# A nanobody against an AMP-binding enzyme C-terminal domain

The starting design was a 125-residue nanobody that set all three CDR loops against its target, a bacterial AMP-binding enzyme C-terminal domain-containing protein. Each reported effect rests on a computed assessment of a predicted structure, with nothing measured.

Target sequence: MDADGYIRITGRTKDVIIRGGENIPVVEVEELLYQHPDVSAAAIVGMPDERLGERACCFLILSAGATLSFEEMIEYLLSKGLTKTYLPERLEIVSEMPRTPSGKIQKFHLRETLQR

Starting nanobody: QVQLVETGGGLVQAGGSLRLSCAASGRTIILGSMAWFRQAPGTEREFVALIDFFDVEHYADSVKGRFVISRDNDKNMAYLQMNSLKSEDTAIYYCGAAPEYPGEDEERASGYQYWGQGTQVTVSS

Modelled complex:
């Protein structure tokens, strides 16, 4: 993967967020979030930004009765050693996420909710 | 509990300088967008300067070239260096923090969740 985030072999840019020229390791951040005891599902998507190209938005489904603020999420990720430049900038707590028949979260549809 | 504390205000003659400091209670507060706003009597808070998550600086036109915002993440501090002060700069200066990206409200007071109590800056002619 080059610094521009292109995957030239397939022409796809799935699971790549480029923020200010920085490739965000979405899978790594999602894996850390799944280790959190109150997180049932996590998906990080890009949202368009005029200055940076994209910004990272985190969607979470929490365990029943749980709460998690943005600041609590950031403190957790930092406590796991995540570097500042990989942190999400926005958090959306949702009750459900669209999935493929195989169960994979459909990030394209999550991204569409941010455009509204 | 107080999350941001401003210091460094005072009385200064026109043409002089002051440096304002903003101490944050924790790293998650200082990491996002940090901004200075000011308020003269009978007005709403006016945007002065901000430094965003990526250390990009934005300034109001009225202070551009005279004020410099900065941040020291290790000390949980943000600063506003104010040079070439004018009587029009007289106001209470407030430090604001937005840990989550404020979007369209980046230069509006409504975009900031944490505020200090303010520090008075008075510029005499």
């Amino acid at each position: 993967m080059d610094a521009d985030g292109y995957i030239r072999i397939t022409g796809r840019t799935k699971d790549v967020i480029i923020r200010g020229g920085e490739n965000i390791p979405v899978v790594e951040v999602e894996e850390l979030l799944y280790q959190h005891p109150d997180v049932s599902a996590a998906a990080i998507v890009g949202m368009p930004d005029e200055r940076l190209g994209e910004r990272a938005c985190c969607f979470l489904i929490l365990s029943a009765g749980a709460t998690l603020s943005f600041e609590e999420m950031i403190e957790y990720l930092l406590s796991k050693g995540l570097t500042k430049t990989y942190l999400p900038e926005r958090l959306e707590i949702v009750s459900e996420m669209p999935r493929t028949p195989s169960g994979k979260i459909q990030k394209f549809h999550l991204r569409e909710t941010l455009q509204r | 509990q107080v999350q941001l504390v401003e210091t460094g205000g005072g009385l200064v003659q026109a043409g002089g300088s002051l440096r304002l400091s903003c101490a944050a209670s924790g790293r998650t507060i200082i990491l996002g967008s940090m901004a200075w706003f000011r308020q003269a009597p009978g007005t709403e808070r006016e945007f002065v300067a901000l430094i965003d998550f990526f250390d990009v600086e934005h300034y109001a036109d009225s202070v551009k070239g005279r004020f410099v915002i900065s941040r020291d993440n290790d000390k949980n501090m943000a600063y506003l260096q104010m040079n070439s002060l004018k009587s029009e700069d007289t106001a209470i200066y407030y430090c604001g923090a937005a840990p989550e990206y404020p979007g369209e409200d980046e230069e509006r007071a409504s975009g900031y969740q944490y505020w200090g109590q303010g520090t008075q800056v008075t510029v005499s002619s």

Numbering is sequential along each chain and follows no antibody scheme. In CDR1, Arg27 and Thr28 lay along the target helix bearing Glu71 and Glu75. In CDR2, Asp52 paired with target Arg51, while Phe53 and Phe54 supplied aromatic packing. In CDR3, Glu100 and Tyr101 hydrogen-bonded to the target backbone at Leu91 and Glu89, respectively. This design was the first baseline, the best design so far, from which each mutant was made.

## CDR2 and CDR3 at the target's strands

In the modelled complex, F54Y/E100V bound far less favorably than the baseline. Binder Phe54 had rested against target Arg19 and Leu52, and Glu100 against target Phe70 and Arg90. The mutant added a hydroxyl to one and made the other short and nonpolar, but it had no reliable placement to show which mattered.

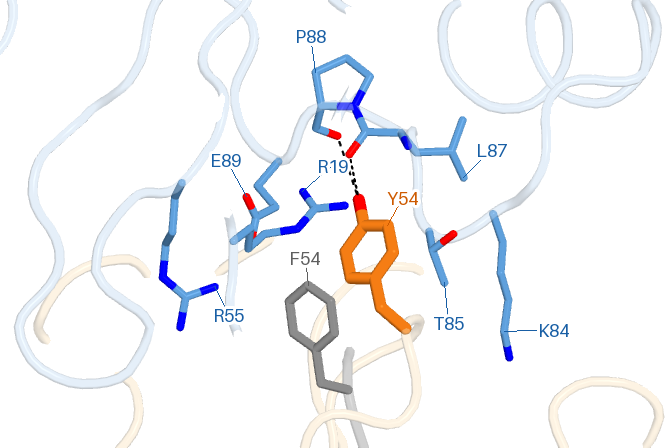
F54Y is shown near target Arg19, Lys84 and Glu89, with the old side chain gray, the new one orange and target residues blue. These views use one predicted model apiece and draw its polar contacts as dashes; the text follows the consensus of the predictions, so the two can differ.

The nanobody carrying T28I/Y101K was predicted to fall far short of the baseline. Binder Thr28 had touched target Glu71, Ile74 and Glu75, while Tyr101 had hydrogen-bonded to target Asp49 and lain against Arg55 and Glu89. Lysine may have been a poor replacement for a flat ring beside arginine, although its effect was not isolated.

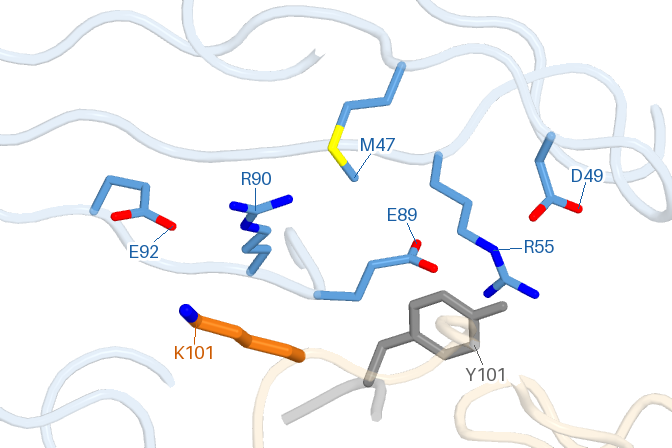
Y101K is shown with target Asp49, Arg55 and Glu89.

F53Q/P99V/E100I/Y101W gave a large loss of predicted affinity. Binder Phe53 had contacted target Lys84 and Leu87, and Pro99 target Phe70 and Glu71. Replacing three consecutive CDR3 residues may have disturbed the loop's backbone pairing.

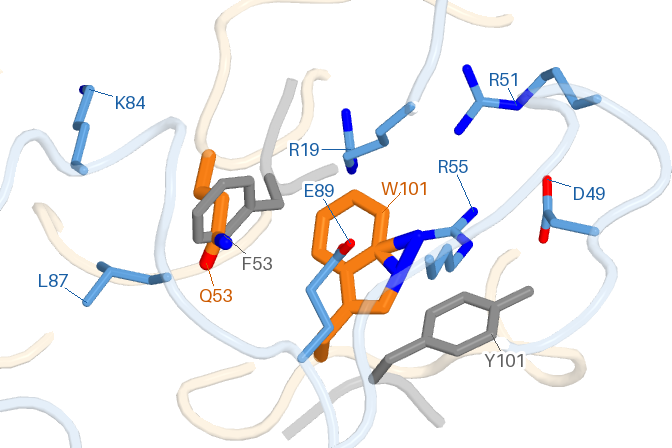
Y101W and F53Q are shown with target Arg55, Lys84 and Leu87.

In simulation, F54Y/E100I bound much less favorably than the baseline. Tyrosine again replaced the ring beside target Arg19, and a beta-branched residue again replaced the glutamate beside target Arg90. Such branching restricts the backbone, but the added hydroxyl remained an equally possible cause.

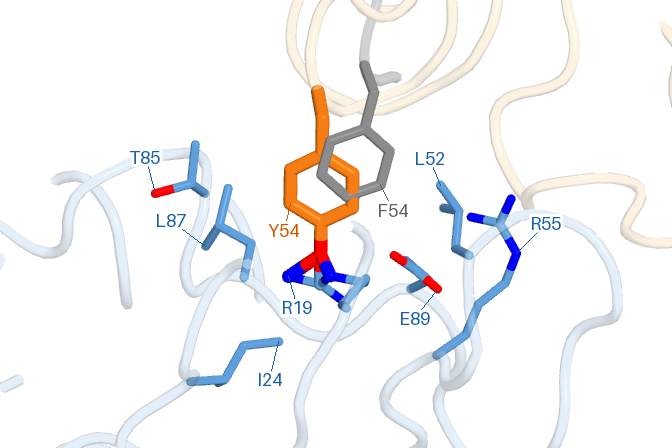
F54Y is shown with target Arg19, Leu52 and Arg55.

The R27K/F54L/E100D/Y101L mutant was predicted to underperform the baseline by a wide margin. Binder Arg27 had formed a salt bridge with target Glu75. Every charge was conserved, so altered reach, or loss of the rings against target Arg19 and Arg55, seemed the likelier explanation.

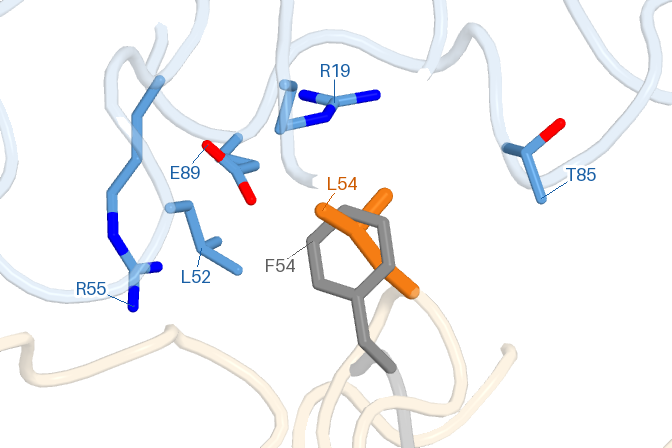
F54L is shown with target Arg19, Leu52 and Glu89.

L31Q/E100N brought a loss of predicted affinity. Binder Leu31 had leaned on target Lys84, whereas Gln31 only grazed target Ile74. Asn100 kept the contact with target Arg90 and the hydrogen bond to Leu91, but no longer reached Phe70. The nanobody shifted, and its Arg27 and Thr28 gave up some helix packing, losses that new contacts elsewhere apparently did not repay.

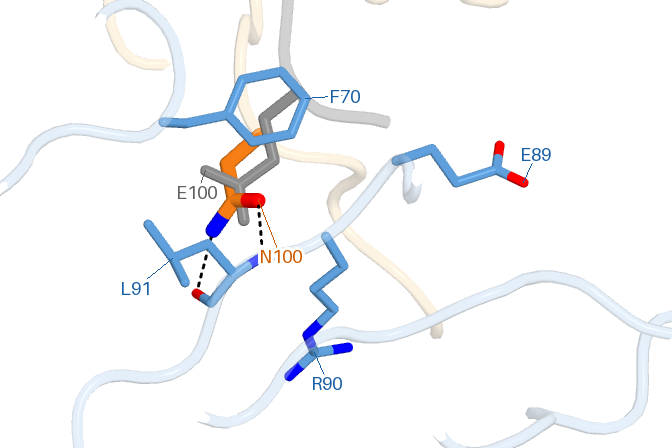
E100N is shown with target Phe70, Arg90 and Leu91.

## The charged surface around target Arg51 and Arg55

When modelled with the target, D52I/Y101P bound far less favorably than the baseline. Isoleucine removed the charge that had paired with target Arg51. Proline lacks both an aromatic ring and a backbone NH, so it may have compromised both packing and pairing at target Glu89.

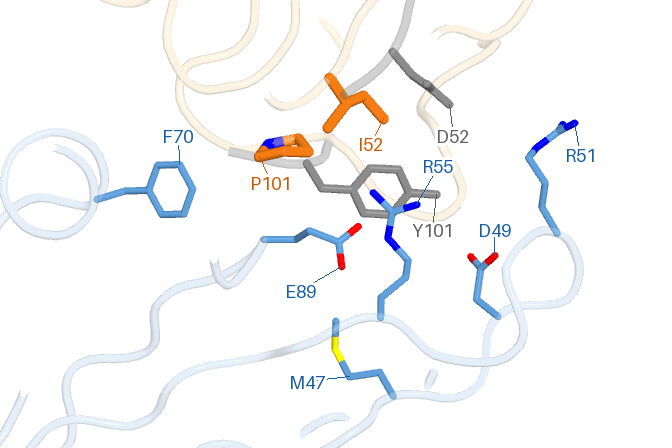
Y101P and D52I are shown with target Arg51, Arg55 and Glu89.

The nanobody bearing F54R/E100K/Y101R/Y114L trailed far behind the baseline in predicted binding. Leucine could not reproduce binder Tyr114's hydrogen bond to target Glu71. The other substitutions put positive charges at sites that had faced target Arg19, Arg90 and Arg55, making repulsion plausible.

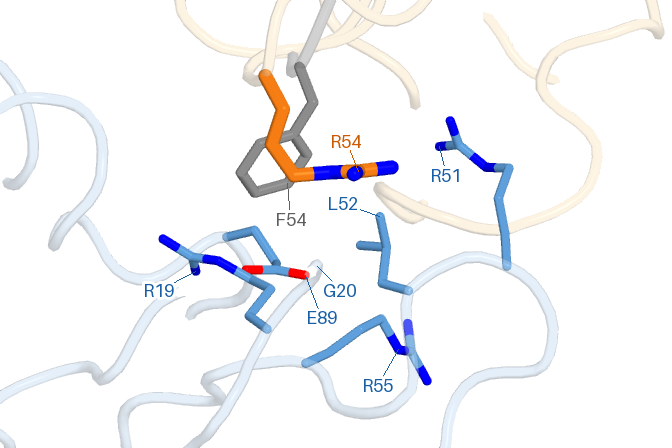
F54R is shown with target Arg19, Arg51 and Arg55.

D52I/F54G/E100M/Y101R caused a steep drop in predicted affinity. It removed the acid paired with target Arg51 and the ring against target Arg19 and Leu52, while adding a cation at the site facing Arg55. No dependable binding geometry emerged to separate these effects.

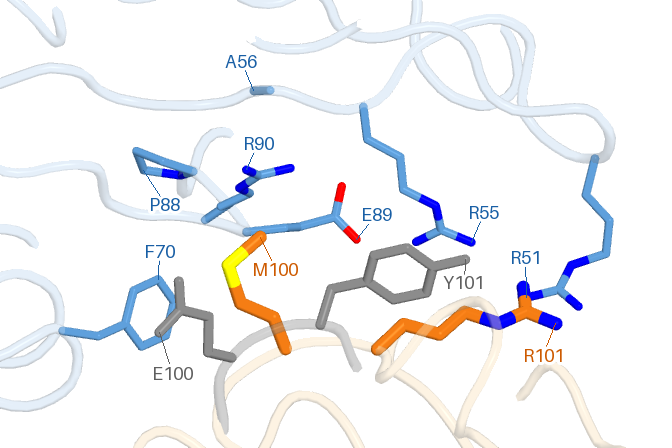
Y101R and E100M are laid onto the baseline's pose, near target Arg55, Phe70 and Arg90.

In the computed complex, D52E/E100L bound much less favorably than the baseline. The acid facing target Arg51 grew longer, and the side chain beside target Arg90 and Leu91 lost its polar end. Either salt-bridge geometry or polarity at binder position 100 could have mattered.

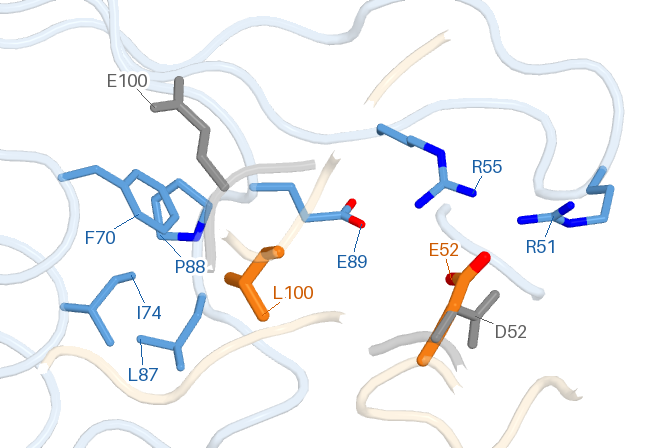
E100L and D52E are laid onto the baseline's pose, near target Arg51, Phe70 and Glu89.

The L31T/Y101R mutant was expected to bind far more weakly than the baseline. Threonine shortened the side chain that had met target Lys84. Arginine replaced the ring near target Asp49, Arg55 and Glu89, a site whose two acids need not have made it welcoming to a cation.

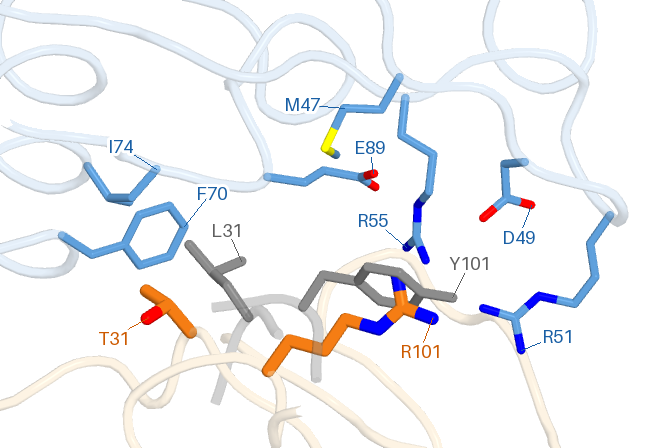
Y101R and L31T are shown with target Asp49, Arg55 and Ile74.

## The CDR1 contacts and the site around binder position 101

T28P/F53M/Y101F/S110E left predicted affinity about level, and the baseline was retained. Binder Phe101 lost the hydrogen bond to target Asp49, but kept the Arg55 and Glu89 contacts and added Met47. Met53 left target Lys84 for Phe70 and Glu89 while retaining Leu87. Pro28 only brushed target Glu71, and position 110 still made no lasting contact. As the nanobody shifted, its Arg27 lost the salt bridge, while its Ile29 and Leu31 engaged target Glu71. Gains and losses apparently cancelled.

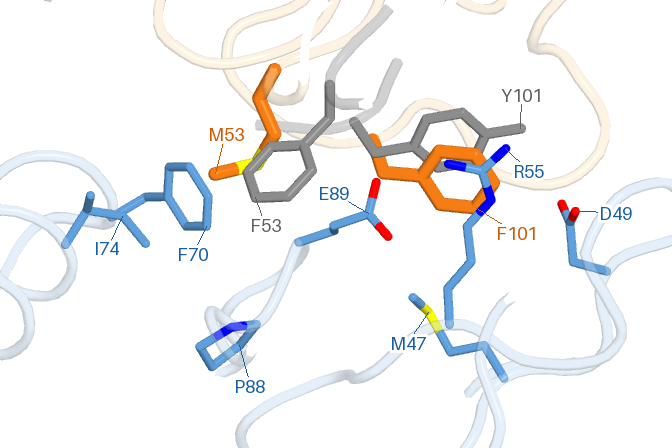
Y101F and F53M are shown with target Met47, Phe70 and Glu89.

In simulation, R27M/Y101R bound far less favorably than the baseline. Methionine could not form the salt bridge to target Glu75. Arginine at binder position 101 had now accompanied large losses in several combinations, which suggested a poor match near target Arg55.

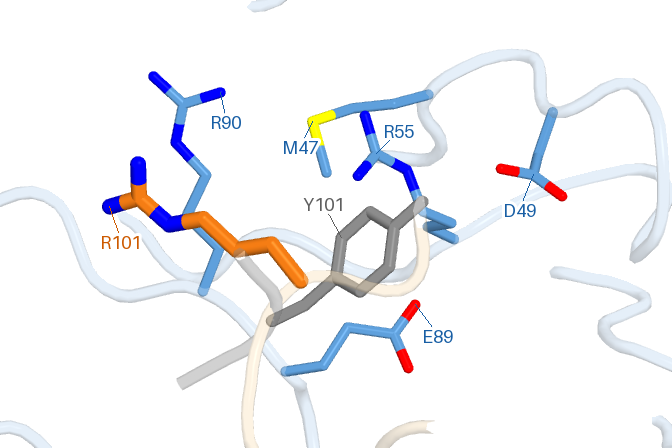
Y101R is shown with target Asp49, Arg55 and Glu89.

The nanobody with F54Y/Y101N was predicted to fall far below the baseline. Asparagine offered hydrogen bonding but little surface to lay against target Arg55 and Glu89. Its effect could not be separated from that of the hydroxyl added at the site facing target Arg19.

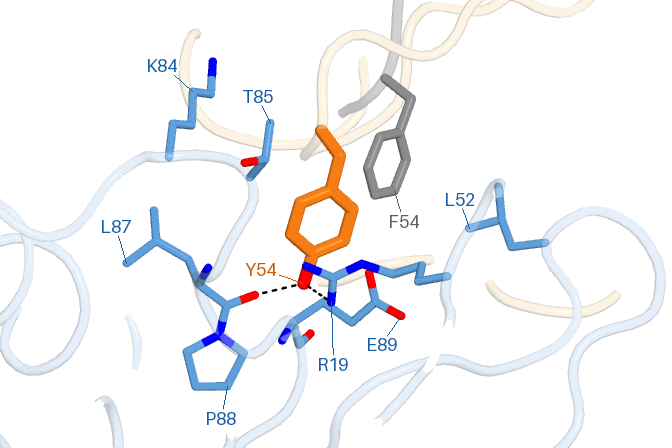
F54Y is shown with target Arg19, Leu52 and Thr85.

R27F/L31W/F53W/Y101F produced a large loss of predicted affinity, with no trustworthy placement. Since Phe101 had been tolerated earlier, suspicion fell on the lost charge opposite target Glu75 and on the two bulky tryptophans at sites that had touched target Lys84.

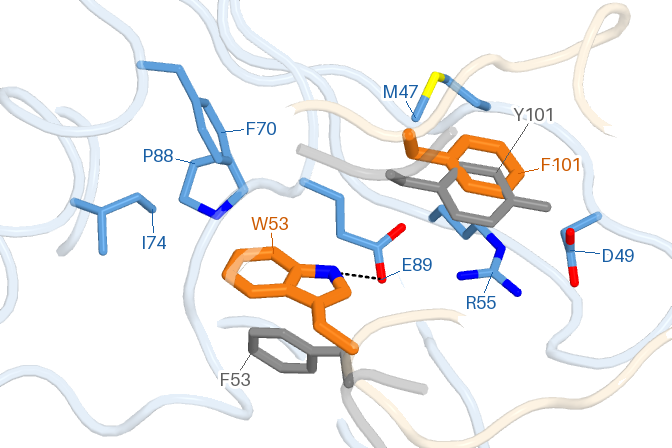
F53W and Y101F are shown with target Met47, Phe70 and Ile74.

In the modelled complex, E100Q/Y101F bound more favorably than the baseline, and both substitutions were carried forward. Binder Gln100 preserved glutamate's length, its packing against target Phe70 and Arg90, and its hydrogen bond to Leu91, so the negative charge appeared dispensable. Phe101 again exchanged target Asp49 for Met47 while holding Arg55 and Glu89. CDR1 also resettled: Ile29 reached target Leu78 and Lys84, and Leu31 reached target Phe70, while Arg27 and Thr28 shed some helix contacts. Neither substitution could be credited alone.

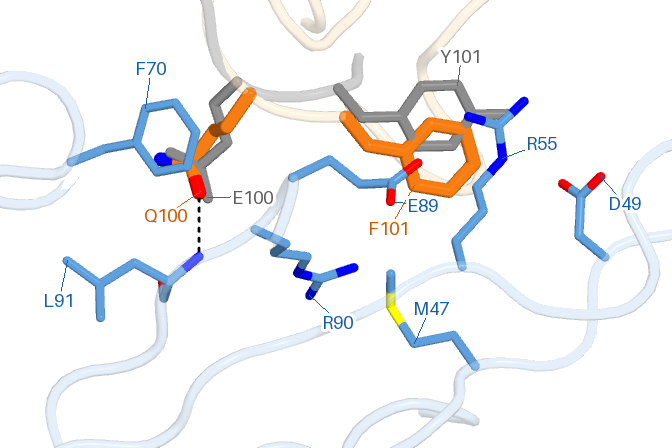
Y101F and E100Q are shown with target Met47, Arg55, Phe70 and Leu91.

The mutant adding I29L/L31Y/S33V/V56D was predicted to outperform this baseline by a wide margin, and replaced it. Binder Leu31 had contacted target Phe70, Ile74, Leu87 and Glu89; the larger Tyr31 lay along the helix, against Phe70, Glu71, Ile74, Glu75 and Leu78. Asp56 exchanged valine's contacts with target Arg51 and Leu52 for a salt bridge to Arg19. Leu29 lost isoleucine's contacts, and position 33 still had no steady partner.

The nanobody shifted, bringing its Arg27 and Asp52 into salt bridges with target Glu71 and Arg19, respectively. Its Thr28 traded packing for a backbone hydrogen bond to target Glu71, and its Phe54 and Pro99 released target Leu52 and Phe70. Broader helix coverage and better charge pairing plausibly explained the gain, though no substitution was tested alone.

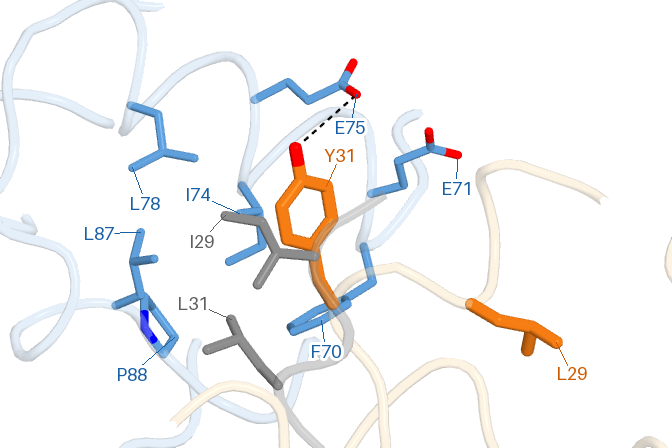
L31Y and I29L are shown with target Phe70, Ile74, Glu75 and Leu78.

## The whole interface

The best design carried I29L/L31Y/S33V/V56D/E100Q/Y101F. Its interface was modelled with confidence, and it was predicted to bind far better than the start.

Final nanobody: QVQLVETGGGLVQAGGSLRLSCAASGRTLIYGVMAWFRQAPGTEREFVALIDFFDDEHYADSVKGRFVISRDNDKNMAYLQMNSLKSEDTAIYYCGAAPQFPGEDEERASGYQYWGQGTQVTVSS

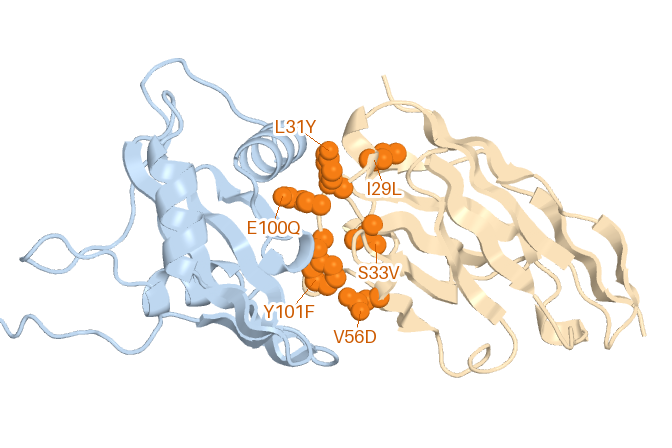
The final complex is shown with the target pale blue, the binder pale orange and side chains that differ from the start as orange spheres.

The predictions favored a binder that engaged three parts of this target. Along the target helix, they favored a broad aromatic side chain at binder position 31, with Arg27 meeting the helix's glutamates. Around target Arg19, Arg51 and Arg55, they favored acids at binder positions 52, 56 and 106, with Phe53 and Phe54 packing nearby at target Lys84. Along the target backbone from Glu89 to Leu91, they favored a polar residue of glutamine's length at binder position 100 and a phenyl ring at 101.

The predictions disfavored designs with shortened, nonpolar or basic residues at 100, nonaromatic residues at 101, or replacements for Asp52 or Phe54. Because every mutant combined substitutions, these preferences remained inferences from recurring patterns.